User: A tryptophan sits in a helix at one surface site of my target, a DUF317 domain-containing protein from Streptomycetaceae. What makes a nanobody suit that site?

The target is: MNAAATLLPAVVRPAVEDRHWLSSDHCAAPVLDLLDALGWAIAETPEANVHATSPDGGVYVGWLPEDPSAWAREIVWRVQVLPADGDVWVQEFGIHTPSEAVAGFLAALVTHSSR

The starting nanobody is: QVQLQESGGGLVQAGGSLRLSCTTSGFTFKYAYMSWFRQAPGEEREFVGAISILGGITDYADSVEGRFTISRDNAKNTFYLQMNSLKTEDTAVYYCARNPFRRLLRDPNNPLAVWGQGTQVTVSS

Structure prediction before any mutation:
């Protein structure tokens, strides 16, 4: 029984999906490997949080499992973007978000941002 | 599949040295928190030491500080425990573990840790 299909707008045909959807292994590597490959600056603090910035300084990524404020909110990733035009914006991700999905988010940000 | 395999255990006389290895696969070793625990018969696992994601921070239990040294070789996906000046109290099964966070790193019941199978170290008097 597909309860989600009955909640969709009219005339939506659900596809058969037989995919092993990701769960988090609580590992930062998919993100940090991506950022390292892109040449971002990456630094570990004495508290064991990790901070990364794009080469131009316009994007910050934090792996913050040791930050008490972030932990209390169940947030382990923070992305902060200073766009060429417009206001600074922020996206945060929780402990259960797979880091592969966070990496995908960042890859899309980089790919769709013009030079 | 995350896999951890300890090796290098054995019988050694008090005052001697032994080096344990933990070979890893199924995850990106470079960014993992790797730790050593040990468990004597009838006791809970106890924290021995750990090394941070980027290899810049090491933590040791007070009972082994100054005698044990942890290192990692990212090219070989291998994590080491060098044990010097061994005491009979160091007799235990030694486990390597992958931990995603430094918090709870010292907790032997950390539900997020992935454990190896263990290697026996026996220190005779």
């Amino acid at each position: 029984m597909n309860a989600a299909a009955t909640l969709l707008p009219a005339v939506v045909r659900p596809a058969v999906e037989d995919r092993h959807w990701l769960s988090s292994d609580h590992c930062a590597a998919p993100v940090l490997d991506l950022l390292d490959a892109l040449g971002w600056a990456i630094a570990e603090t004495p508290e064991a949080n990790v901070h990364a910035t794009s080469p131009d300084g316009g994007v910050y990524v934090g792996w913050l499992p040791e930050d008490p404020s972030a932990w209390a909110r169940e947030i382990v990733w923070r992305v902060q973007v200073l766009p060429a035009d417009g206001d600074v914006w922020v996206q945060e991700f929780g402990i259960h978000t797979p880091s592969e999905a966070v990496a995908g988010f960042l890859a899309a940000l980089v790919t769709h941002s013009s030079r | 599949q995350v896999q951890l395999q300890e090796s290098g255990g054995g019988l050694v006389q008090a005052g001697g040295s032994l080096r344990l290895s933990c070979t890893t696969s199924g995850f990106t070793f470079k960014y993992a928190y790797m730790s050593w625990f040990r468990q004597a018969p009838g006791e809970e696992r106890e924290f021995v030491g750990a090394i941070s994601i980027l290899g810049g921070i090491t933590d040791y239990a007070d009972s082994v500080e100054g005698r044990f040294t942890i290192s990692r070789d990212n090219a070989k996906n291998t994590f080491y425990l060098q044990m010097n000046s061994l005491k009979t109290e160091d007799t235990a099964v030694y486990y390597c573990a992958r931990n995603p966070f430094r918090r709870l790193l010292r907790d032997p019941n950390n539900p997020l840790a992935v454990w190896g199978q263990g290697t026996q170290v026996t220190v005779s008097s």

Reply: Every structure and binding change here is a computational prediction, not a measurement. Numbering runs sequentially along each chain, without an antibody scheme. Each step swaps binder residues in the best design so far, the template, and is judged against it.

User: If Leu54Arg goes into the binder, is the complex more or less stable?

Reply: Far less stable, by prediction. In CDR2, Leu54 rests against target Ala43 and Glu44. Arginine looks like a natural partner for glutamate, but the variant has no reliably modelled position, so contacts cannot explain the loss. The template is unchanged.

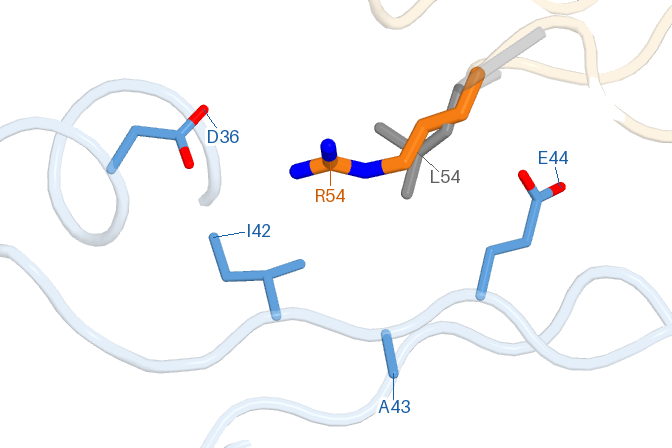
Leu54Arg, with the old side chain gray, the new one orange, and target Asp36, Ile42, Ala43 and Glu44 blue. Dashes in these pictures mark polar contacts in a single prediction; the text goes by what most predictions agree on, which may be fewer bonds.

User: Does Arg103Phe gain or lose affinity?

Reply: It loses a great deal of predicted affinity. Arg103, in CDR3, hydrogen-bonds to the backbone of target Pro65, forms a salt bridge with Glu66 and lies against Trp71. The variant cannot be placed confidently, plausibly because phenylalanine offers neither charge nor side-chain hydrogen bonds. Arginine stays.

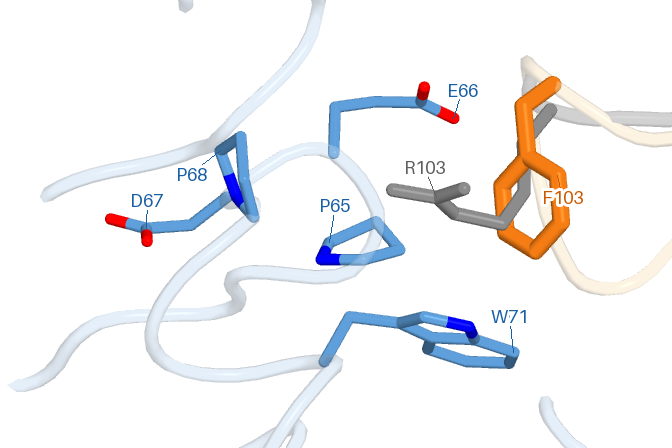
Arg103Phe beside target Pro65, Glu66 and Trp71.

User: What's the binding verdict on Leu112Phe?

Reply: Favorable: stronger binding is predicted. Leucine at this CDR3 position touches target His26, while phenylalanine keeps that contact and also reaches Ile95. The larger, flat ring probably covers this partly nonpolar patch better. This variant becomes the template.

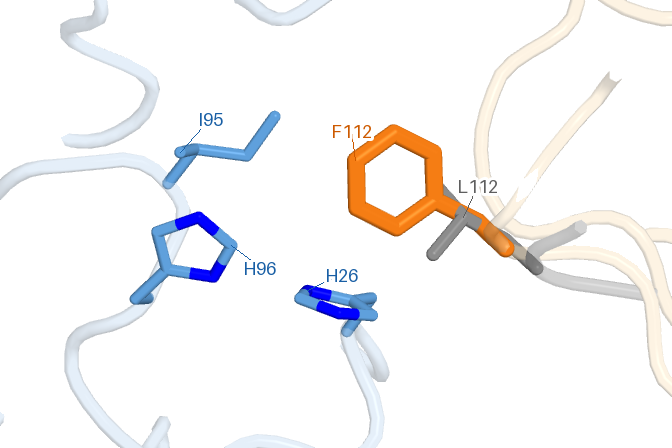
Leu112Phe beside target His26, Ile95 and His96.

User: How do Ile53Gly, Ile57Ser and Phe112Tyr together affect the thermodynamic favorability of binding?

Reply: It is essentially unaffected in the predictions. In CDR2, position 53 gives up glancing contact with target Glu44 and Trp63, and position 57 leaves Pro46. Binder Lys30 and Ser52 also lose their polar links to target Asp36 and Glu44. However, the new Tyr112 adds target Trp71 to His26 and Ile95, so gains and losses may cancel. The template stands.

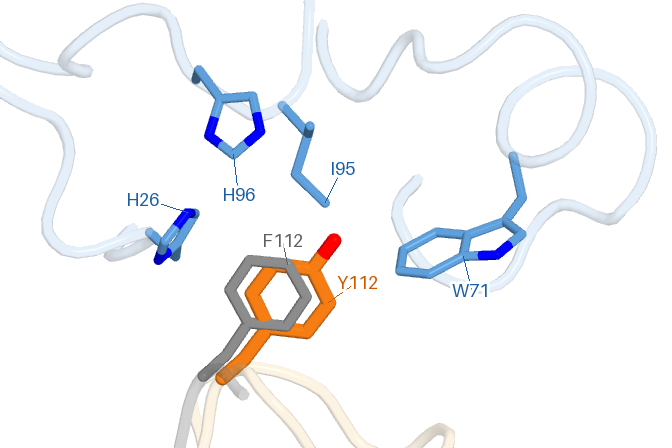
Phe112Tyr with target His26, Trp71, Ile95 and His96.

User: Would one anticipate weaker binding from Tyr33Phe, Leu54Ile and Phe101Gly?

Reply: Yes, much weaker binding is expected, and no dependable arrangement emerges. In the template, Tyr33 of CDR1 has no steady contact, Leu54 touches target Glu44, and Phe101 of CDR3 nestles among target His26, Trp63, Pro65, Trp71 and Ile95. Glycine would empty that largely hydrophobic pocket, a likely cause, though this step does not isolate it. None of these swaps is kept.

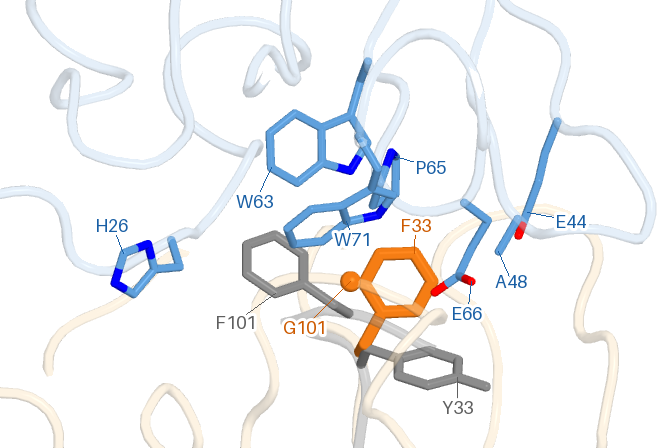
Phe101Gly and Tyr33Phe with target His26, Ala48, Trp63, Pro65 and Trp71.

User: With Tyr31Asn, Ile57Leu and Arg98Asn, is the complex more or less stable?

Reply: Much less stable, as modelled, with no clear docking position. In the template, Tyr31 of CDR1 lies along target helix residues Ala29, Leu32 and Asp33, hydrogen-bonding to the last. Binder Ile57 touches target Pro46, and Arg98 of CDR3 bonds to the backbone of target Asp25. Asparagine may be too short to replace either the ring or the arginine, but the effects cannot be separated. The template stays.

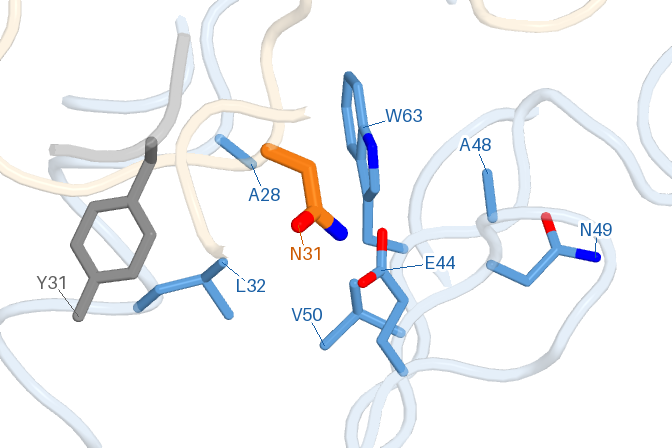
Tyr31Asn, laid onto the earlier design's pose, near target Ala28, Leu32 and Val50.

User: Does combining Thr28Arg, Arg98Tyr and Arg103Lys gain or lose affinity?

Reply: Computed affinity falls sharply, and the variant's placement is uncertain. The swaps alter CDR1's Thr28, which touches target Ala29, and the arginines that bond to the target backbone at Asp25 and Pro65. Lysine keeps the charge but lacks arginine's flat, branched hydrogen-bonding tip. That may matter, although any of these swaps could be responsible. All are dropped.

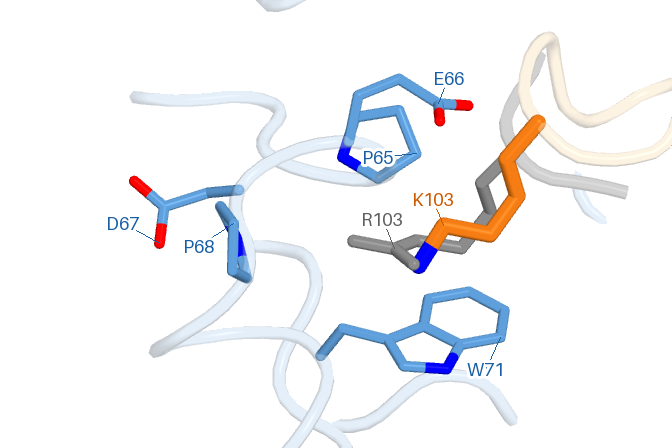
Arg103Lys near target Pro65, Glu66 and Trp71.

User: What's the verdict on Thr28Ala, Gly56Leu and Phe112Thr?

Reply: Strongly unfavorable: much weaker predicted binding. Binder Ala28 only grazes target Cys27, Ala29 and Asp33, where threonine sat against Ala29. Leu56 in CDR2 skims target Glu44, as glycine did. Binder Thr112 keeps target His26 but loses Ile95. Looser packing by the smaller side chains is a reasonable reading, and the template is retained.

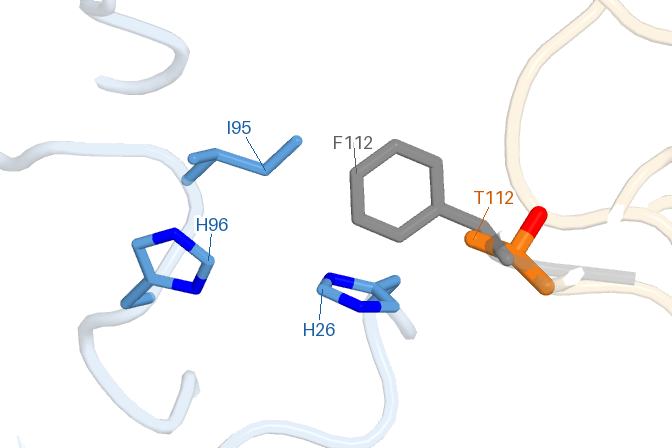
Phe112Thr near target His26, Ile95 and His96.

User: How does Leu54Tyr affect the favorability of binding?

Reply: It goes down in the predictions. Tyrosine still leans on target Glu44, but binder Ser52 loses its hydrogen bond to that residue, and binder Lys30 its salt bridge with target Asp36. The bulky ring may shift the neighboring loops without adding a useful interaction. The swap is not carried forward.

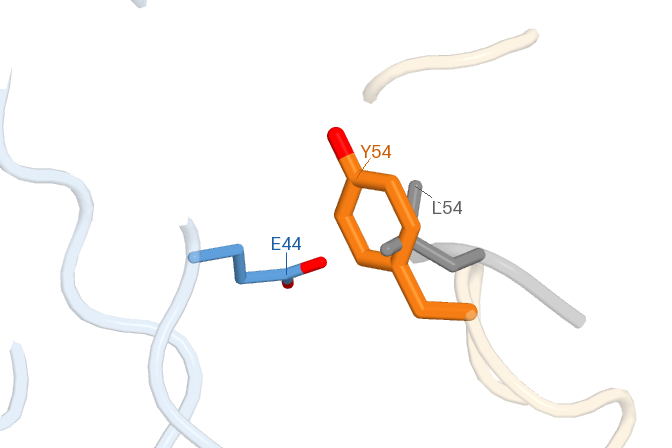
Leu54Tyr beside target Glu44, with the old binder laid onto the new pose.

User: Would one expect Arg103Phe to weaken binding now that the template carries Phe112?

Reply: Yes, far weaker binding is again expected. The template's Arg103 bonds to the backbone of target Pro65 and presses against Glu66 and Trp71, while the variant finds no convincing fit. An aromatic ring near the tryptophan apparently cannot replace arginine's polar chemistry, so arginine remains.

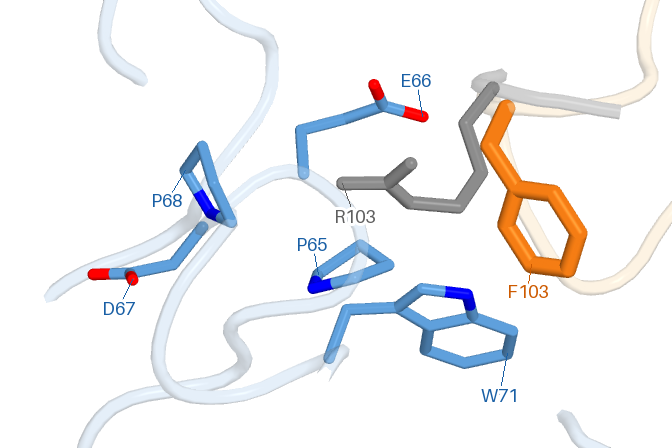
Arg103Phe with target Pro65, Glu66, Pro68 and Trp71.

User: If Phe101Met goes in, is the complex more or less stable?

Reply: Less stable, by prediction. Methionine holds on to target Pro65, Trp71 and Ile95 but loses His26 and Trp63. New contacts elsewhere, including a hydrogen bond from binder Tyr31 to target Asp36, do not compensate. A flexible chain seems to fill this aromatic-lined pocket less fully than a ring. Phenylalanine stays.

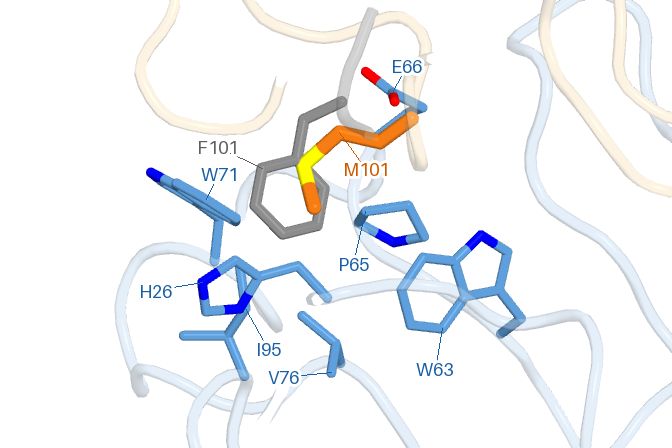
Phe101Met among target His26, Trp63, Pro65, Trp71 and Ile95.

User: Does Phe112Asn gain or lose affinity?

Reply: It loses heavily in predicted affinity. Asparagine merely brushes target His26 and misses Ile95, both of which phenylalanine covers. This lone swap suggests that the patch rewards a large nonpolar surface, consistent with phenylalanine's advantage over leucine. The template keeps Phe112.

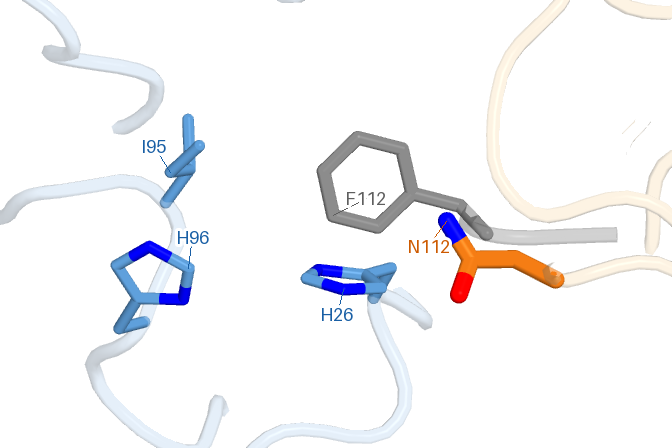
Phe112Asn beside target His26, Ile95 and His96.

User: What's the binding verdict on Phe101Leu?

Reply: Unfavorable: weaker binding is computed. Like methionine, leucine retains target Pro65, Trp71 and Ile95 while losing His26 and Trp63. Hydrophobicity alone therefore appears insufficient, and the ring's reach and shape probably count too. The template is unchanged.

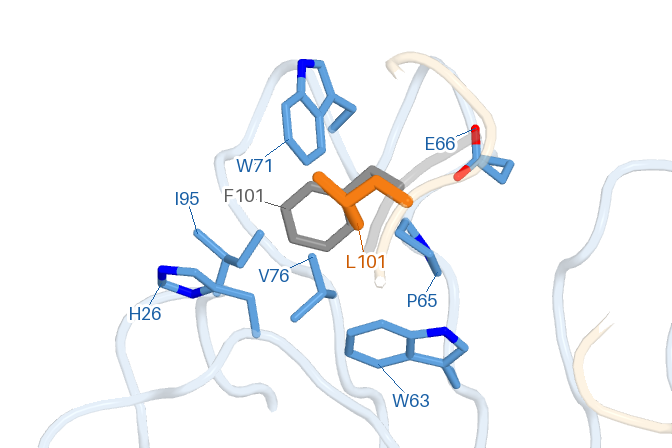
Phe101Leu among target His26, Trp63, Pro65, Trp71 and Ile95.

User: How do Phe101Val, Arg102Tyr and Phe112His affect the favorability of binding?

Reply: It drops steeply, as modelled. Binder Val101 reaches only Pro65 in the target pocket. Next door, Tyr102 still touches target Ala48 and Glu66 but lacks the hydrogen bonds Arg102 made to Glu66 and the Pro46 backbone. Binder His112 hydrogen-bonds to target His26 but loses Ile95. Binder Tyr33 gains hydrogen bonds to target Trp63 and the Ala48 backbone, seemingly too little to offset the combined losses. Nothing is kept.

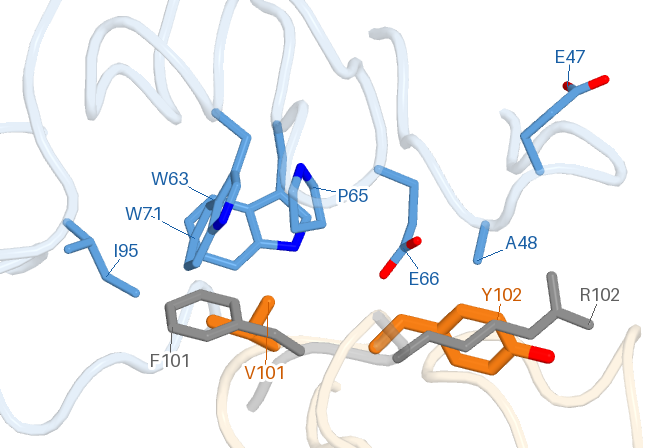
Phe101Val and Arg102Tyr with target Ala48, Trp63, Pro65, Glu66 and Trp71.

User: Would one anticipate weaker binding from Tyr33Phe, Met34Leu and Leu54Arg?

Reply: No, better binding is predicted. Binder Arg54 keeps leucine's contact with target Glu44 and adds a salt bridge to it. In CDR1, Phe33 lightly touches target Ala48, while position 34 still makes no steady contact. Binder Tyr31 trades packing against target Asp33 for Ala28 and Val50, and binder Lys30 and Ser52 lose their links to target Asp36 and Glu44.

The new charge pair may help, but Leu54Arg alone fared badly in the starting design. Its value seems to depend on its surroundings, here Phe33, Leu34 and Phe112, so no single swap earns the credit. The whole set enters the template.

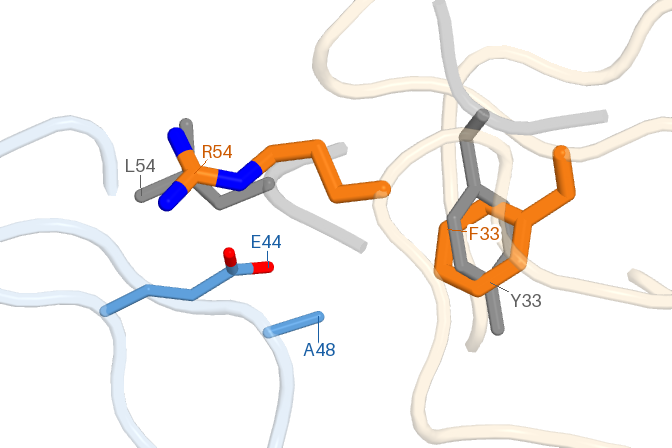
Leu54Arg and Tyr33Phe beside target Glu44 and Ala48.

User: With Arg98Gly, Arg102Tyr and Arg103Gln, is the complex more or less stable?

Reply: Far less stable in the predictions, with no trustworthy bound arrangement. These CDR3 arginines bond to the target backbone at Asp25, Pro46 and Pro65 respectively, and the last also pairs with target Glu66. Removing them together probably costs both hydrogen bonds and attraction to an acidic surface. The template holds.

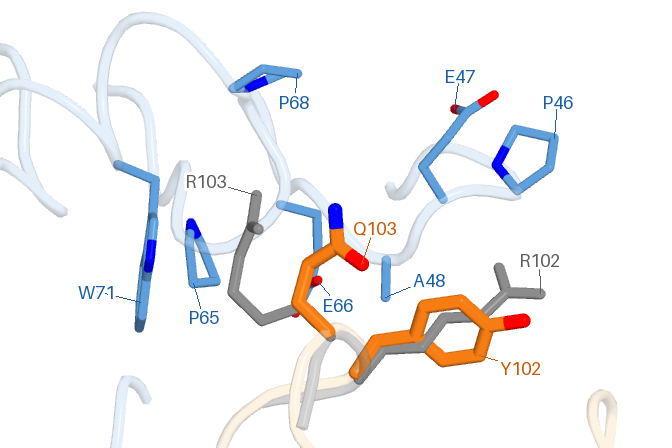
Arg102Tyr and Arg103Gln, laid onto the earlier design's pose, near target Pro46, Pro65, Glu66 and Trp71.

User: Does Gly55Arg gain or lose affinity?

Reply: Neither; predicted affinity is roughly conserved. Glycine at this CDR2 position has no steady contact, whereas arginine lies against target Glu44 and bonds to the Pro46 backbone. Binder Arg102 loses its own bond to that backbone, and binder Tyr31 exchanges packing on target Ala28 and Val50 for a hydrogen bond to Asp33. The interactions appear simply redistributed, and glycine stays.

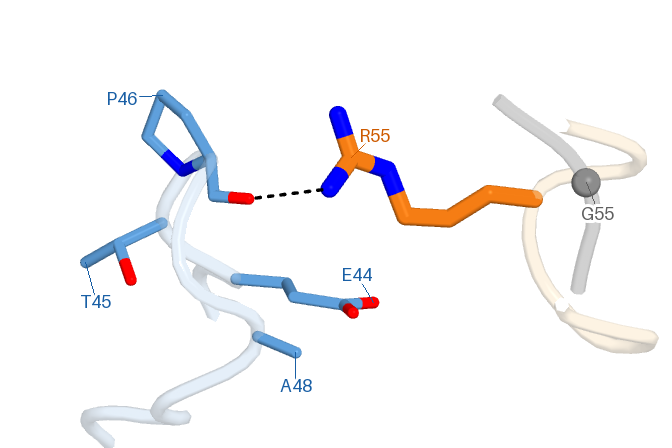
Gly55Arg beside target Glu44, Thr45, Pro46 and Ala48.

User: Which design is best overall?

Reply: The one carrying Tyr33Phe, Met34Leu, Leu54Arg and Leu112Phe. It is predicted to bind far better than the start, with moderate confidence in the modelled interface.

Its sequence is: QVQLQESGGGLVQAGGSLRLSCTTSGFTFKYAFLSWFRQAPGEEREFVGAISIRGGITDYADSVEGRFTISRDNAKNTFYLQMNSLKTEDTAVYYCARNPFRRLLRDPNNPFAVWGQGTQVTVSS

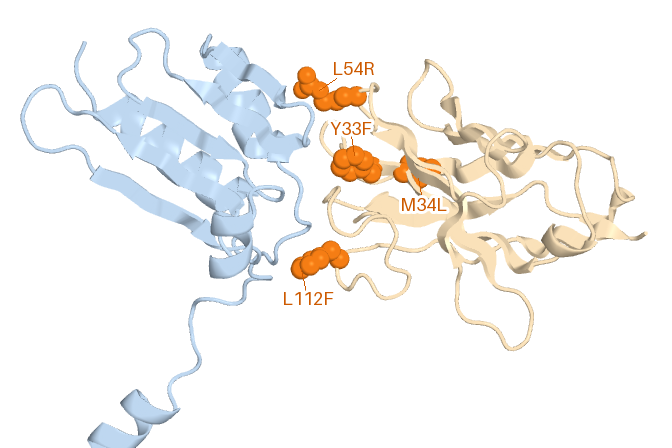
The final complex, with the target pale blue, the binder pale orange and side chains that differ from the start as orange spheres.

User: What does this target want from a binder?

Reply: The predictions favor a CDR3 that combines aromatic rings with arginines. Binder Phe101 fills the pocket formed by target His26, Trp63, Pro65, Trp71 and Ile95. Binder Phe112 covers target His26 and Ile95, and tyrosine may be tolerated there. Binder Arg98, Arg102 and Arg103 hydrogen-bond to the target backbone, with Arg103 also engaging target Glu66 and Trp71. Of these arginines, only Arg103 is examined by a lone swap.

Around that core, the predictions favor keeping binder Tyr31 against the target helix, and placing Arg54 opposite target Glu44 when binder Phe33, Leu34 and Phe112 accompany it. They argue against smaller or nonaromatic side chains at 101 and 112, phenylalanine at 103, tyrosine at 54, and stripping CDR3 of its arginines.